# Editing a minibinder against a Bacteroidota nucleotidyltransferase domain

The target is a nucleotidyltransferase domain-containing protein from Bacteroidota, and the sequence used here may be just one domain of it. The site lies in the C-terminal half of the chain, where helices, strands and loops present both greasy and polar side chains.

Target sequence: MLTKNEIINQLKKEKKFLRENFYVTEIGLFGSFVQENADENSDIDLLVEIVAPLEIYKKTKEDLKCYLEKLFERSIDLANPNSLKPHYKTKILKQAEYA

Starting binder, 66 residues: GIEYTVEQEVKGETVPFIIKDDDPNKPTYEDAVDKMKLFFYKNGFTNIEGTELIKKIMAKLDKQVQ

This is the structural model for those sequences.
């Protein structure tokens, strides 16, 4: 089964590519994989900061989601850390592991 | 839902931003952040500048919600 460390290590390998092709400035893992209670059906929950021109932002986010879904062969849920509600923000950022 | 108003200095003027919380179980204000990105884009801010202003607005919102 895919593990926390495998995800983080793969994201570290991809970091330059993600910045150059998807304008990713920060990427971190949270949720069931970081808490090590994921199963074969769990989505990968990622905190992603994308700093892209507005004209391409929505498409960039969609393309990134698709790219990562192909890479990990699993559904990806992307969350913008700058949009988190306060109590979720505190909880999620404390558990998050950044690549 | 609940509406919050956050005032932020933008180019020397105080601008009110309305943030709507339609679903208390949703962990994000994604729609409001998207609207703020559009506002800053239309007012000539770079993506970096807009992101920094959004961070300031969201920090003020955190204090109101607390």
């Amino acid at each position: 089964m895919l593990t926390k460390n495998e995800i983080i290590n793969q994201l570290k390998k991809e970091k330059k590519f993600l910045r150059e092709n998807f304008y990713v400035t920060e990427i971190g893992l949270f949720g069931s994989f970081v808490q090590e209670n994921a199963d074969e059906n769990s989505d990968i929950d990622l905190l992603v900061e994308i700093v892209a021109p507005l004209e391409i932002y929505k498409k960039t986010k969609e393309d990134l989601k698709c790219y990562l879904e192909k890479l990990f062969e699993r559904s990806i849920d992307l969350a913008n850390p700058n949009s988190l509600k306060p109590h979720y923000k505190t909880k999620i950022l404390k558990q998050a592991e950044y690549a | 839902g609940i509406e919050y108003t956050v005032e932020q200095e933008v180019k020397g003027e105080t601008v009110p931003f309305i943030i709507k919380d339609d679903d208390p179980n949703k962990p994000t204000y994604e729609d409001a952040v998207d609207k703020m990105k559009l506002f800053f884009y239309k007012n000539g801010f770079t993506n970096i500048e807009g992101t920094e202003l959004i961070k300031k607005i969201m920090a003020k919102l955190d204090k109101q919600v607390q």

Every structure and outcome here is computed, and none comes from a binding experiment. In each round, a script edits the running best, and the variant is compared with it. The starting binder has no reliably predicted position on the target.

## Round 1: Pro27Trp

Q: What happens when a binder loop proline becomes tryptophan?

A: Pro27Trp leaves computed binding about level. Neither version docks convincingly, so there are no dependable contacts to compare. The starting design remains the running best.

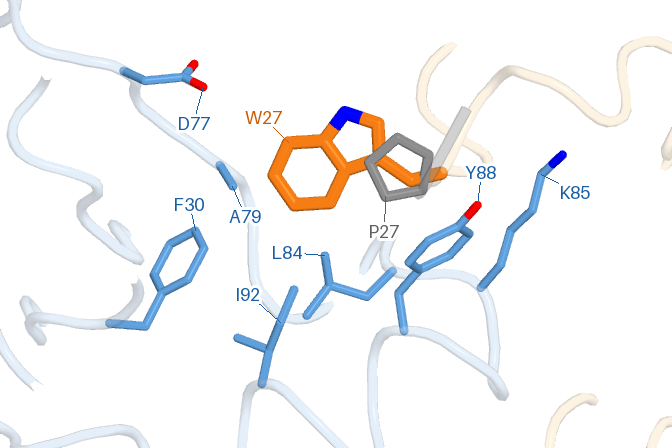
Pro27Trp near target Lys85, Tyr88 and Ile92, with the old side chain gray, the new one orange and target residues blue. In every panel, a dashed line is a polar contact in that particular model; the text follows the consensus of the predictions, so the two can differ.

## Round 2: Leu38Glu

Q: How does an acid fare in place of a leucine in the binder's first helix?

A: Leu38Glu sends computed binding sharply up and joins the running best. The binder now takes a defined pose, yet Glu38 makes no consistent contact with the target. The benefit is presumably indirect: an outward-facing charge may favor one orientation where a greasy leucine allows several.

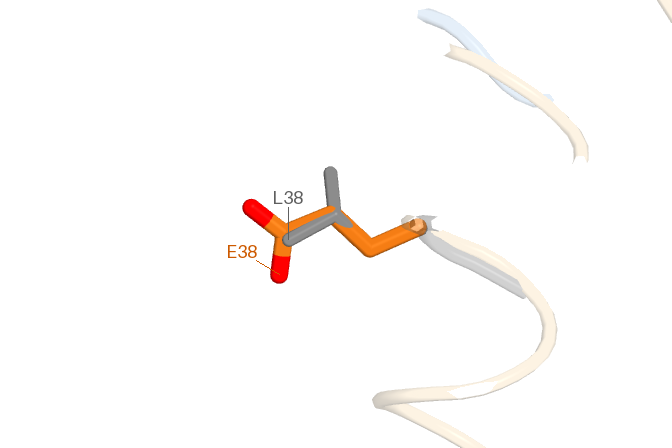
Leu38Glu with the old binder overlaid on the new pose, and no target residue near enough to show.

## Round 3: Tyr41Ile

Q: Can isoleucine stand in for a tyrosine on that helix?

A: Tyr41Ile comes out far behind in the prediction and is dropped. Binder Tyr41 rests against target Leu54 and Glu55, while the variant loses its defined pose altogether. Isoleucine branches close to the backbone and may fit this spot awkwardly, though that is only an inference.

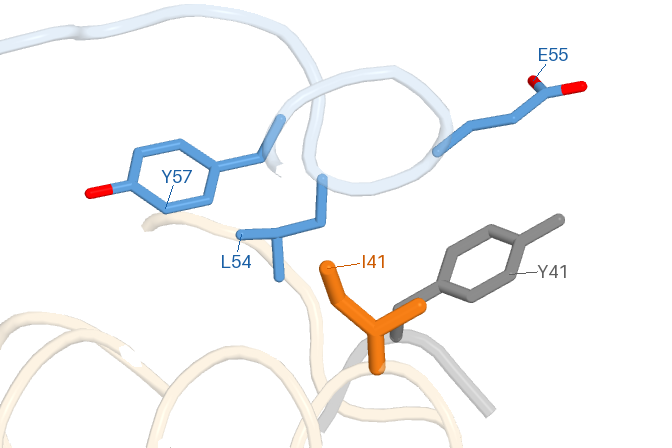
Tyr41Ile overlaid on the earlier pose, with target Leu54, Glu55 and Tyr57.

## Round 4: Lys37Tyr

Q: What does trading a helix lysine for an aromatic ring do?

A: With Lys37Tyr, computed binding goes up, and the edit is kept. Both side chains lie against target Leu54 and Tyr57, but a broad ring probably covers this hydrophobic patch better than a flexible, charged lysine. Binder Asn47 also gains a hydrogen bond to the backbone of target Ile50.

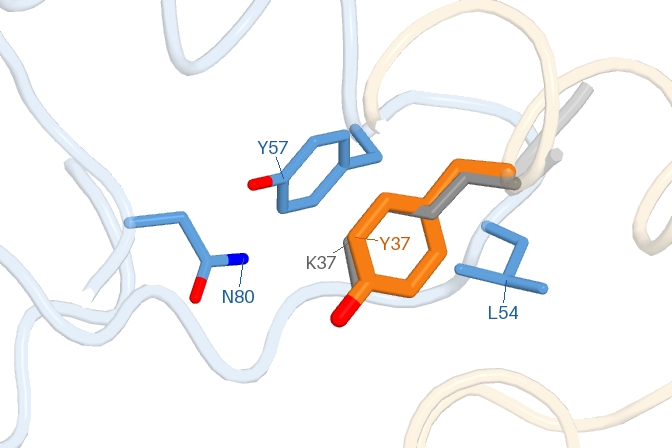
Lys37Tyr with target Leu54, Tyr57 and Asn80.

## Round 5: Asp34Glu

Q: Does it matter if an acid grows by one carbon?

A: Asp34Glu drives computed binding steeply down, so Asp34 stays. Either acid forms a salt bridge with target Lys61, but the surroundings shift. Binder Glu30 loses its packing on target Ala79 and its hydrogen bond to the Asn80 backbone, and binder Pro27 leaves target Ile92.

New contacts appear, including a salt bridge from binder Lys55 to target Glu49, without making up the difference. The longer side chain may keep its partner only by nudging the binder out of place.

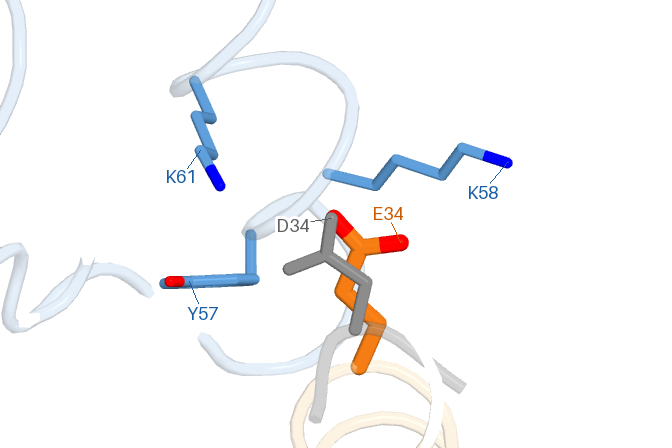
Asp34Glu with target Tyr57, Lys58 and Lys61.

## Round 6: Asn25Asp

Q: What if a loop amide becomes an acid?

A: Asn25Asp finishes roughly even in the prediction and is not carried forward. Both residues only graze target Tyr88, so the added charge seems to have little to act on.

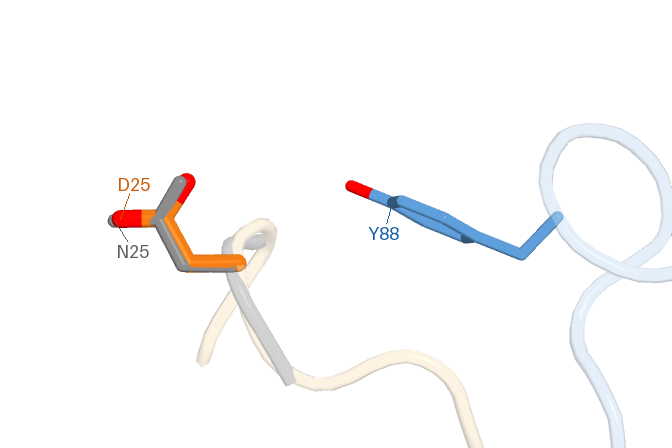
Asn25Asp beside target Tyr88.

## Round 7: Leu53Phe

Q: How does a larger hydrophobic residue fare in the binder's second helix?

A: Leu53Phe comes out ahead in the prediction and enters the running best. Neither residue keeps in contact with the target, so the interface does not explain the gain. Phenylalanine might improve the binder's own packing.

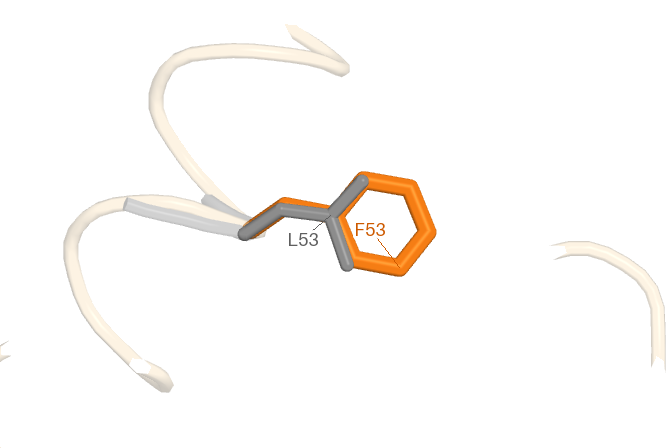
Leu53Phe, with no target residue within drawing range.

## Round 8: Glu30Gln

Q: What follows when a glutamate keeps its shape but loses its charge?

A: Computed binding goes down a long way with Glu30Gln, and the edit is discarded. Binder Glu30 forms a salt bridge with target Lys61, packs against Ala79 and Asn80, and hydrogen bonds to Ser83 and the Asn80 backbone.

Glutamine keeps those hydrogen bonds but loses the salt bridge and the packing on Asn80, leaning on Ser83 instead. Binder Asn47 also lets go of the target Ile50 backbone. The missing charge is the likeliest cause.

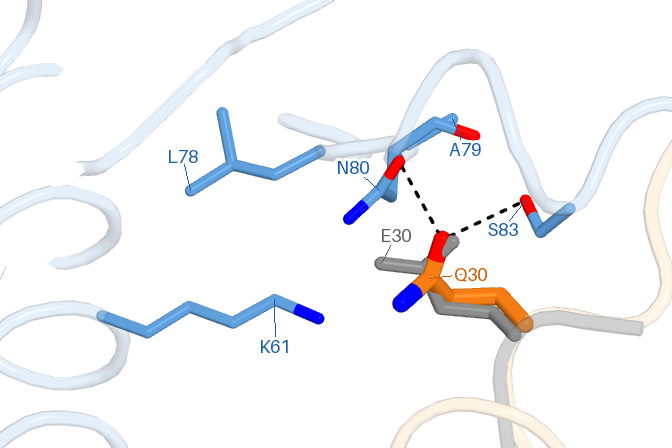
Glu30Gln with target Lys61, Ala79, Asn80 and Ser83.

## Round 9: Pro27Ala + Glu30Asp + Asn47Leu

Q: How do two smaller side chains and a new leucine fare together?

A: Pro27Ala + Glu30Asp + Asn47Leu comes out behind in the prediction and is set aside. Ala27 keeps proline's contacts with target Lys85 and Tyr88 but no longer reaches Ile92. Asp30 holds the salt bridge to target Lys61 but stops packing against Asn80.

Leu47 adds contact with target Tyr57 while giving up asparagine's hydrogen bonds to the backbone of Ile50 and Ala52. Each edit loses something, so none can be singled out.

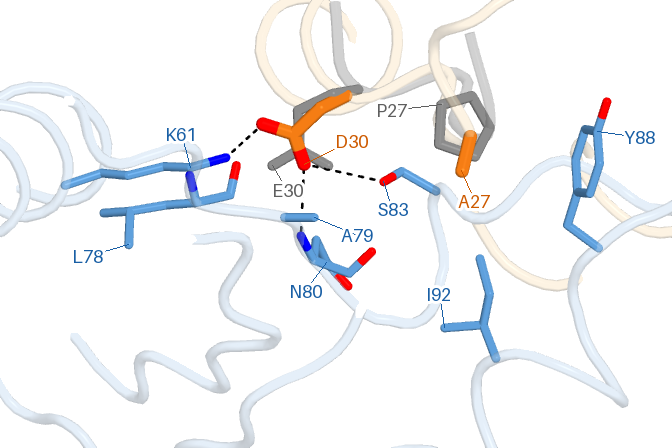
Glu30Asp and Pro27Ala with target Lys61, Ala79, Asn80, Ser83, Tyr88 and Ile92.

## Round 10: Gln64Leu

Q: What does a leucine near the binder's C-terminus do?

A: Gln64Leu pulls computed binding far down and is not kept. Neither residue has a lasting target contact, and binder Tyr37 even gains a hydrogen bond to target Asn80. The contacts leave this drop unexplained.

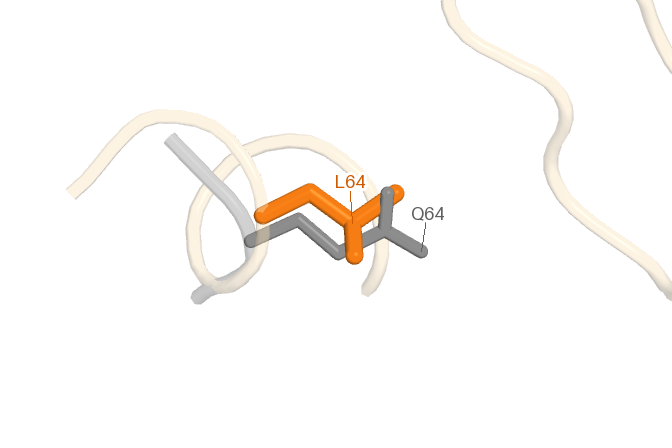
Gln64Leu, with no target residue close enough to appear.

## Round 11: Pro27Glu

Q: Can glutamate take the loop proline's place?

A: Pro27Glu lands well behind in the prediction, so proline stays. Both residues make a backbone-to-backbone hydrogen bond with target Lys85 and lie against Tyr88 and Ile92. Elsewhere, binder Glu30 slips off target Ala79 and binder Asn47 loses its bond to Ile50, though Thr28 and Asn47 pick up packing.

A charge probably suits this hydrophobic patch poorly, and losing proline's ring may loosen the loop.

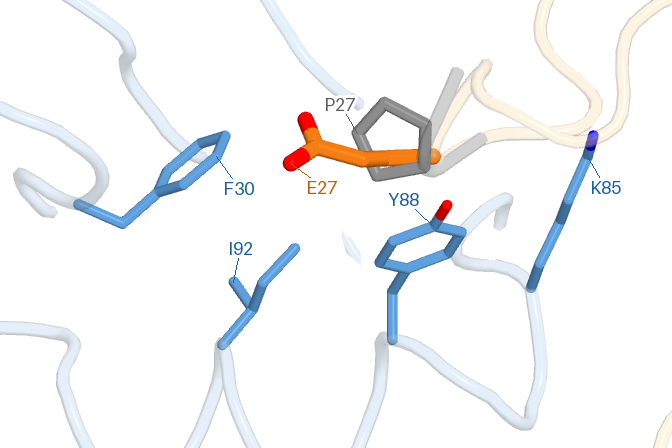
Pro27Glu with target Phe30, Lys85, Tyr88 and Ile92.

## Round 12: Asp62Phe

Q: What happens when an aspartate in the second helix turns aromatic?

A: Asp62Phe lowers computed binding and is left out. Both side chains sit against target Pro86. Rings often pack well on proline, but this one finds no additional partner, and the contacts give no clear reason for the decline.

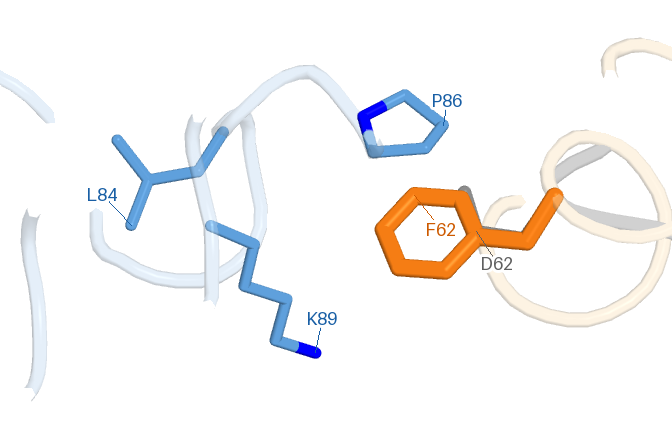
Asp62Phe with target Leu84, Pro86 and Lys89.

## Round 13: Pro27Tyr + Asn47Leu + Lys55Glu

Q: What comes of combining a loop tyrosine, a leucine and a charge reversal?

A: Pro27Tyr + Asn47Leu + Lys55Glu trails far behind in the prediction, and none is kept. Tyr27 retains proline's contacts and also reaches target Phe30. Leu47 again trades hydrogen bonds to the target backbone for contact with Tyr57, and Glu55 only skims target Asn82, where lysine packs.

Asn47Leu also features in round 9, which makes it a suspect, but it is not tested alone.

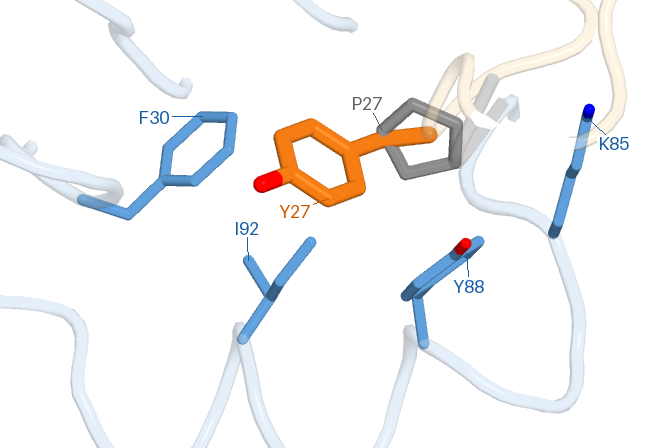
Pro27Tyr with target Phe30, Lys85, Tyr88 and Ile92.

## Round 14: Asn47Gln

Q: Can a longer amide do asparagine's job?

A: Under Asn47Gln, computed binding goes down, and Asn47 is retained. Glutamine still bonds to the backbone of target Ile50 and touches Leu54, but it loses the hydrogen bond to Ala52 and the packing on Val51. The shorter amide appears to match this stretch of backbone better, which also fits the leucine variants.

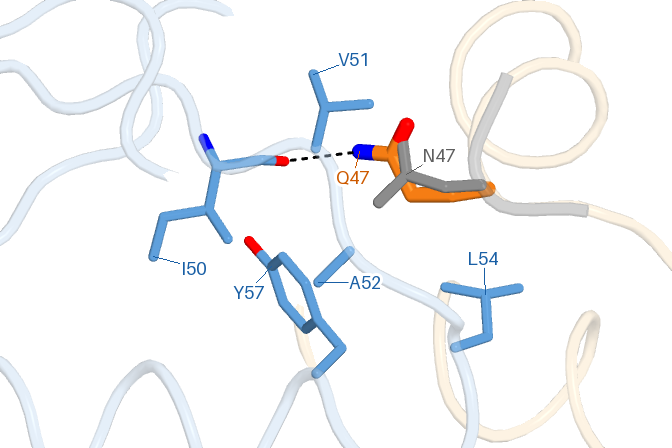
Asn47Gln with target Ile50, Val51, Ala52, Leu54 and Tyr57.

## Round 15: Asp21Ala + Tyr37Phe + Phe45Tyr

Q: What if an acid is trimmed and two aromatic residues swap identities?

A: Asp21Ala + Tyr37Phe + Phe45Tyr brings a large fall in computed binding and is rejected. Ala21, on a binder strand, cannot make aspartate's salt bridge to target Lys85. Phe37 still covers target Leu54 and Tyr57, and position 45 only brushes Leu54 either way. The salt bridge is the most visible loss, but the edits are not separated.

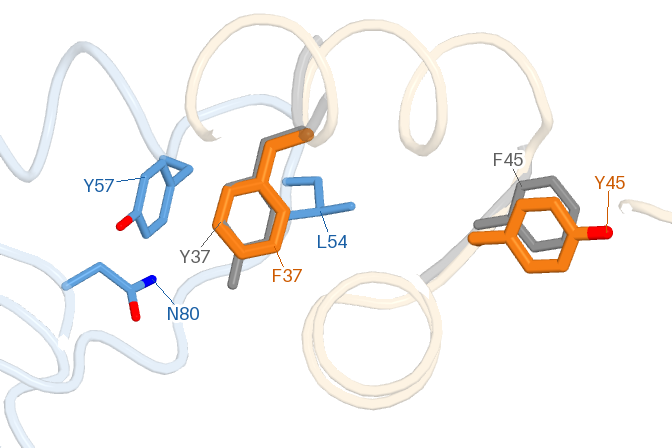
Tyr37Phe and Phe45Tyr with target Leu54, Tyr57 and Asn80.

## Round 16: Tyr41Gly + Gly50Ala + Lys63Glu

Q: How does the binder respond to losing a ring, gaining a methyl and reversing a charge?

A: Tyr41Gly + Gly50Ala + Lys63Glu comes out ahead in the prediction and becomes the running best. Gly41 gives up tyrosine's packing on target Leu54 and Glu55, leaving a faint touch on Leu54. Ala50 newly grazes that leucine, while position 63 stays clear of the target.

Binder Asp34 now packs against target Lys61, and binder Tyr37 hydrogen bonds to target Asn80. Removing bulk may let the helix settle, and alanine favors helices more than glycine does, but the credit belongs to the set. The ring at position 41 is evidently dispensable in this company.

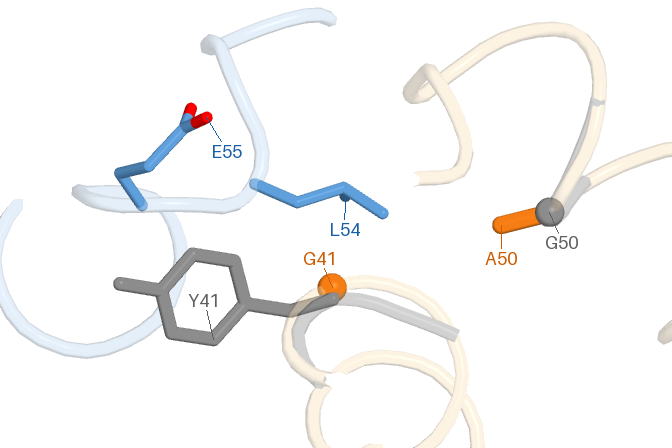
Tyr41Gly and Gly50Ala with target Leu54 and Glu55.

## Round 17: Lys26Ser

Q: What does shortening a loop lysine to serine do?

A: Lys26Ser barely moves computed binding and is not adopted. Position 26 bonds to target Lys85 through its own backbone, which serine can do equally well. Binder Pro24 loses a backbone hydrogen bond to target Tyr88 at no evident cost.

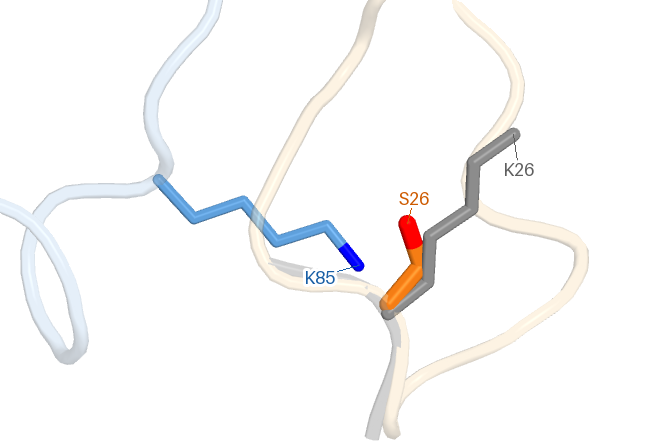
Lys26Ser beside target Lys85.

## The resulting design

The overall best is the round 16 design, carrying Lys37Tyr + Leu38Glu + Tyr41Gly + Gly50Ala + Leu53Phe + Lys63Glu. It comes out far ahead of the start in the prediction, with a confidently modelled interface.

Final sequence: GIEYTVEQEVKGETVPFIIKDDDPNKPTYEDAVDKMYEFFGKNGFTNIEATEFIKKIMAKLDEQVQ

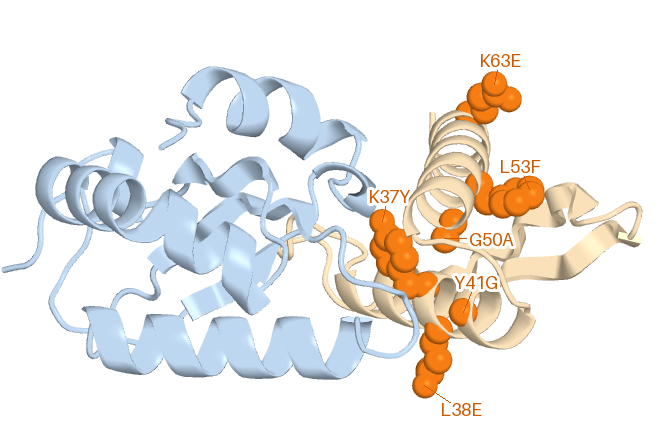
The final complex, with the target pale blue, the binder pale orange and side chains that differ from the start as orange spheres.

## What this target wants from a binder

The predictions favor acids facing the target's lysines. Binder Glu30 and Asp34 share Lys61, where both charge and reach seem to matter, and binder Asp21 pairs with Lys85. The binder loop from Asp23 to Tyr29 uses its backbone to bond with target Ser83, Lys85 and Tyr88, leaving some side-chain freedom at positions 25 and 26.

Hydrophobic contact is favored from binder Pro27 on target Tyr88 and Ile92, and from binder Tyr37 on target Leu54 and Tyr57. Binder position 47 does best with asparagine, a short amide that meets the backbone of target Ile50 and Ala52. Away from the interface, Glu38 and Phe53 both raise computed binding.

The predictions argue against neutralizing binder Glu30, lengthening Asp34 or Asn47, and placing glutamate at 27 or isoleucine at 41. They also disfavor phenylalanine at 62 and leucine at 64, so added hydrophobic bulk is no general recipe for this target.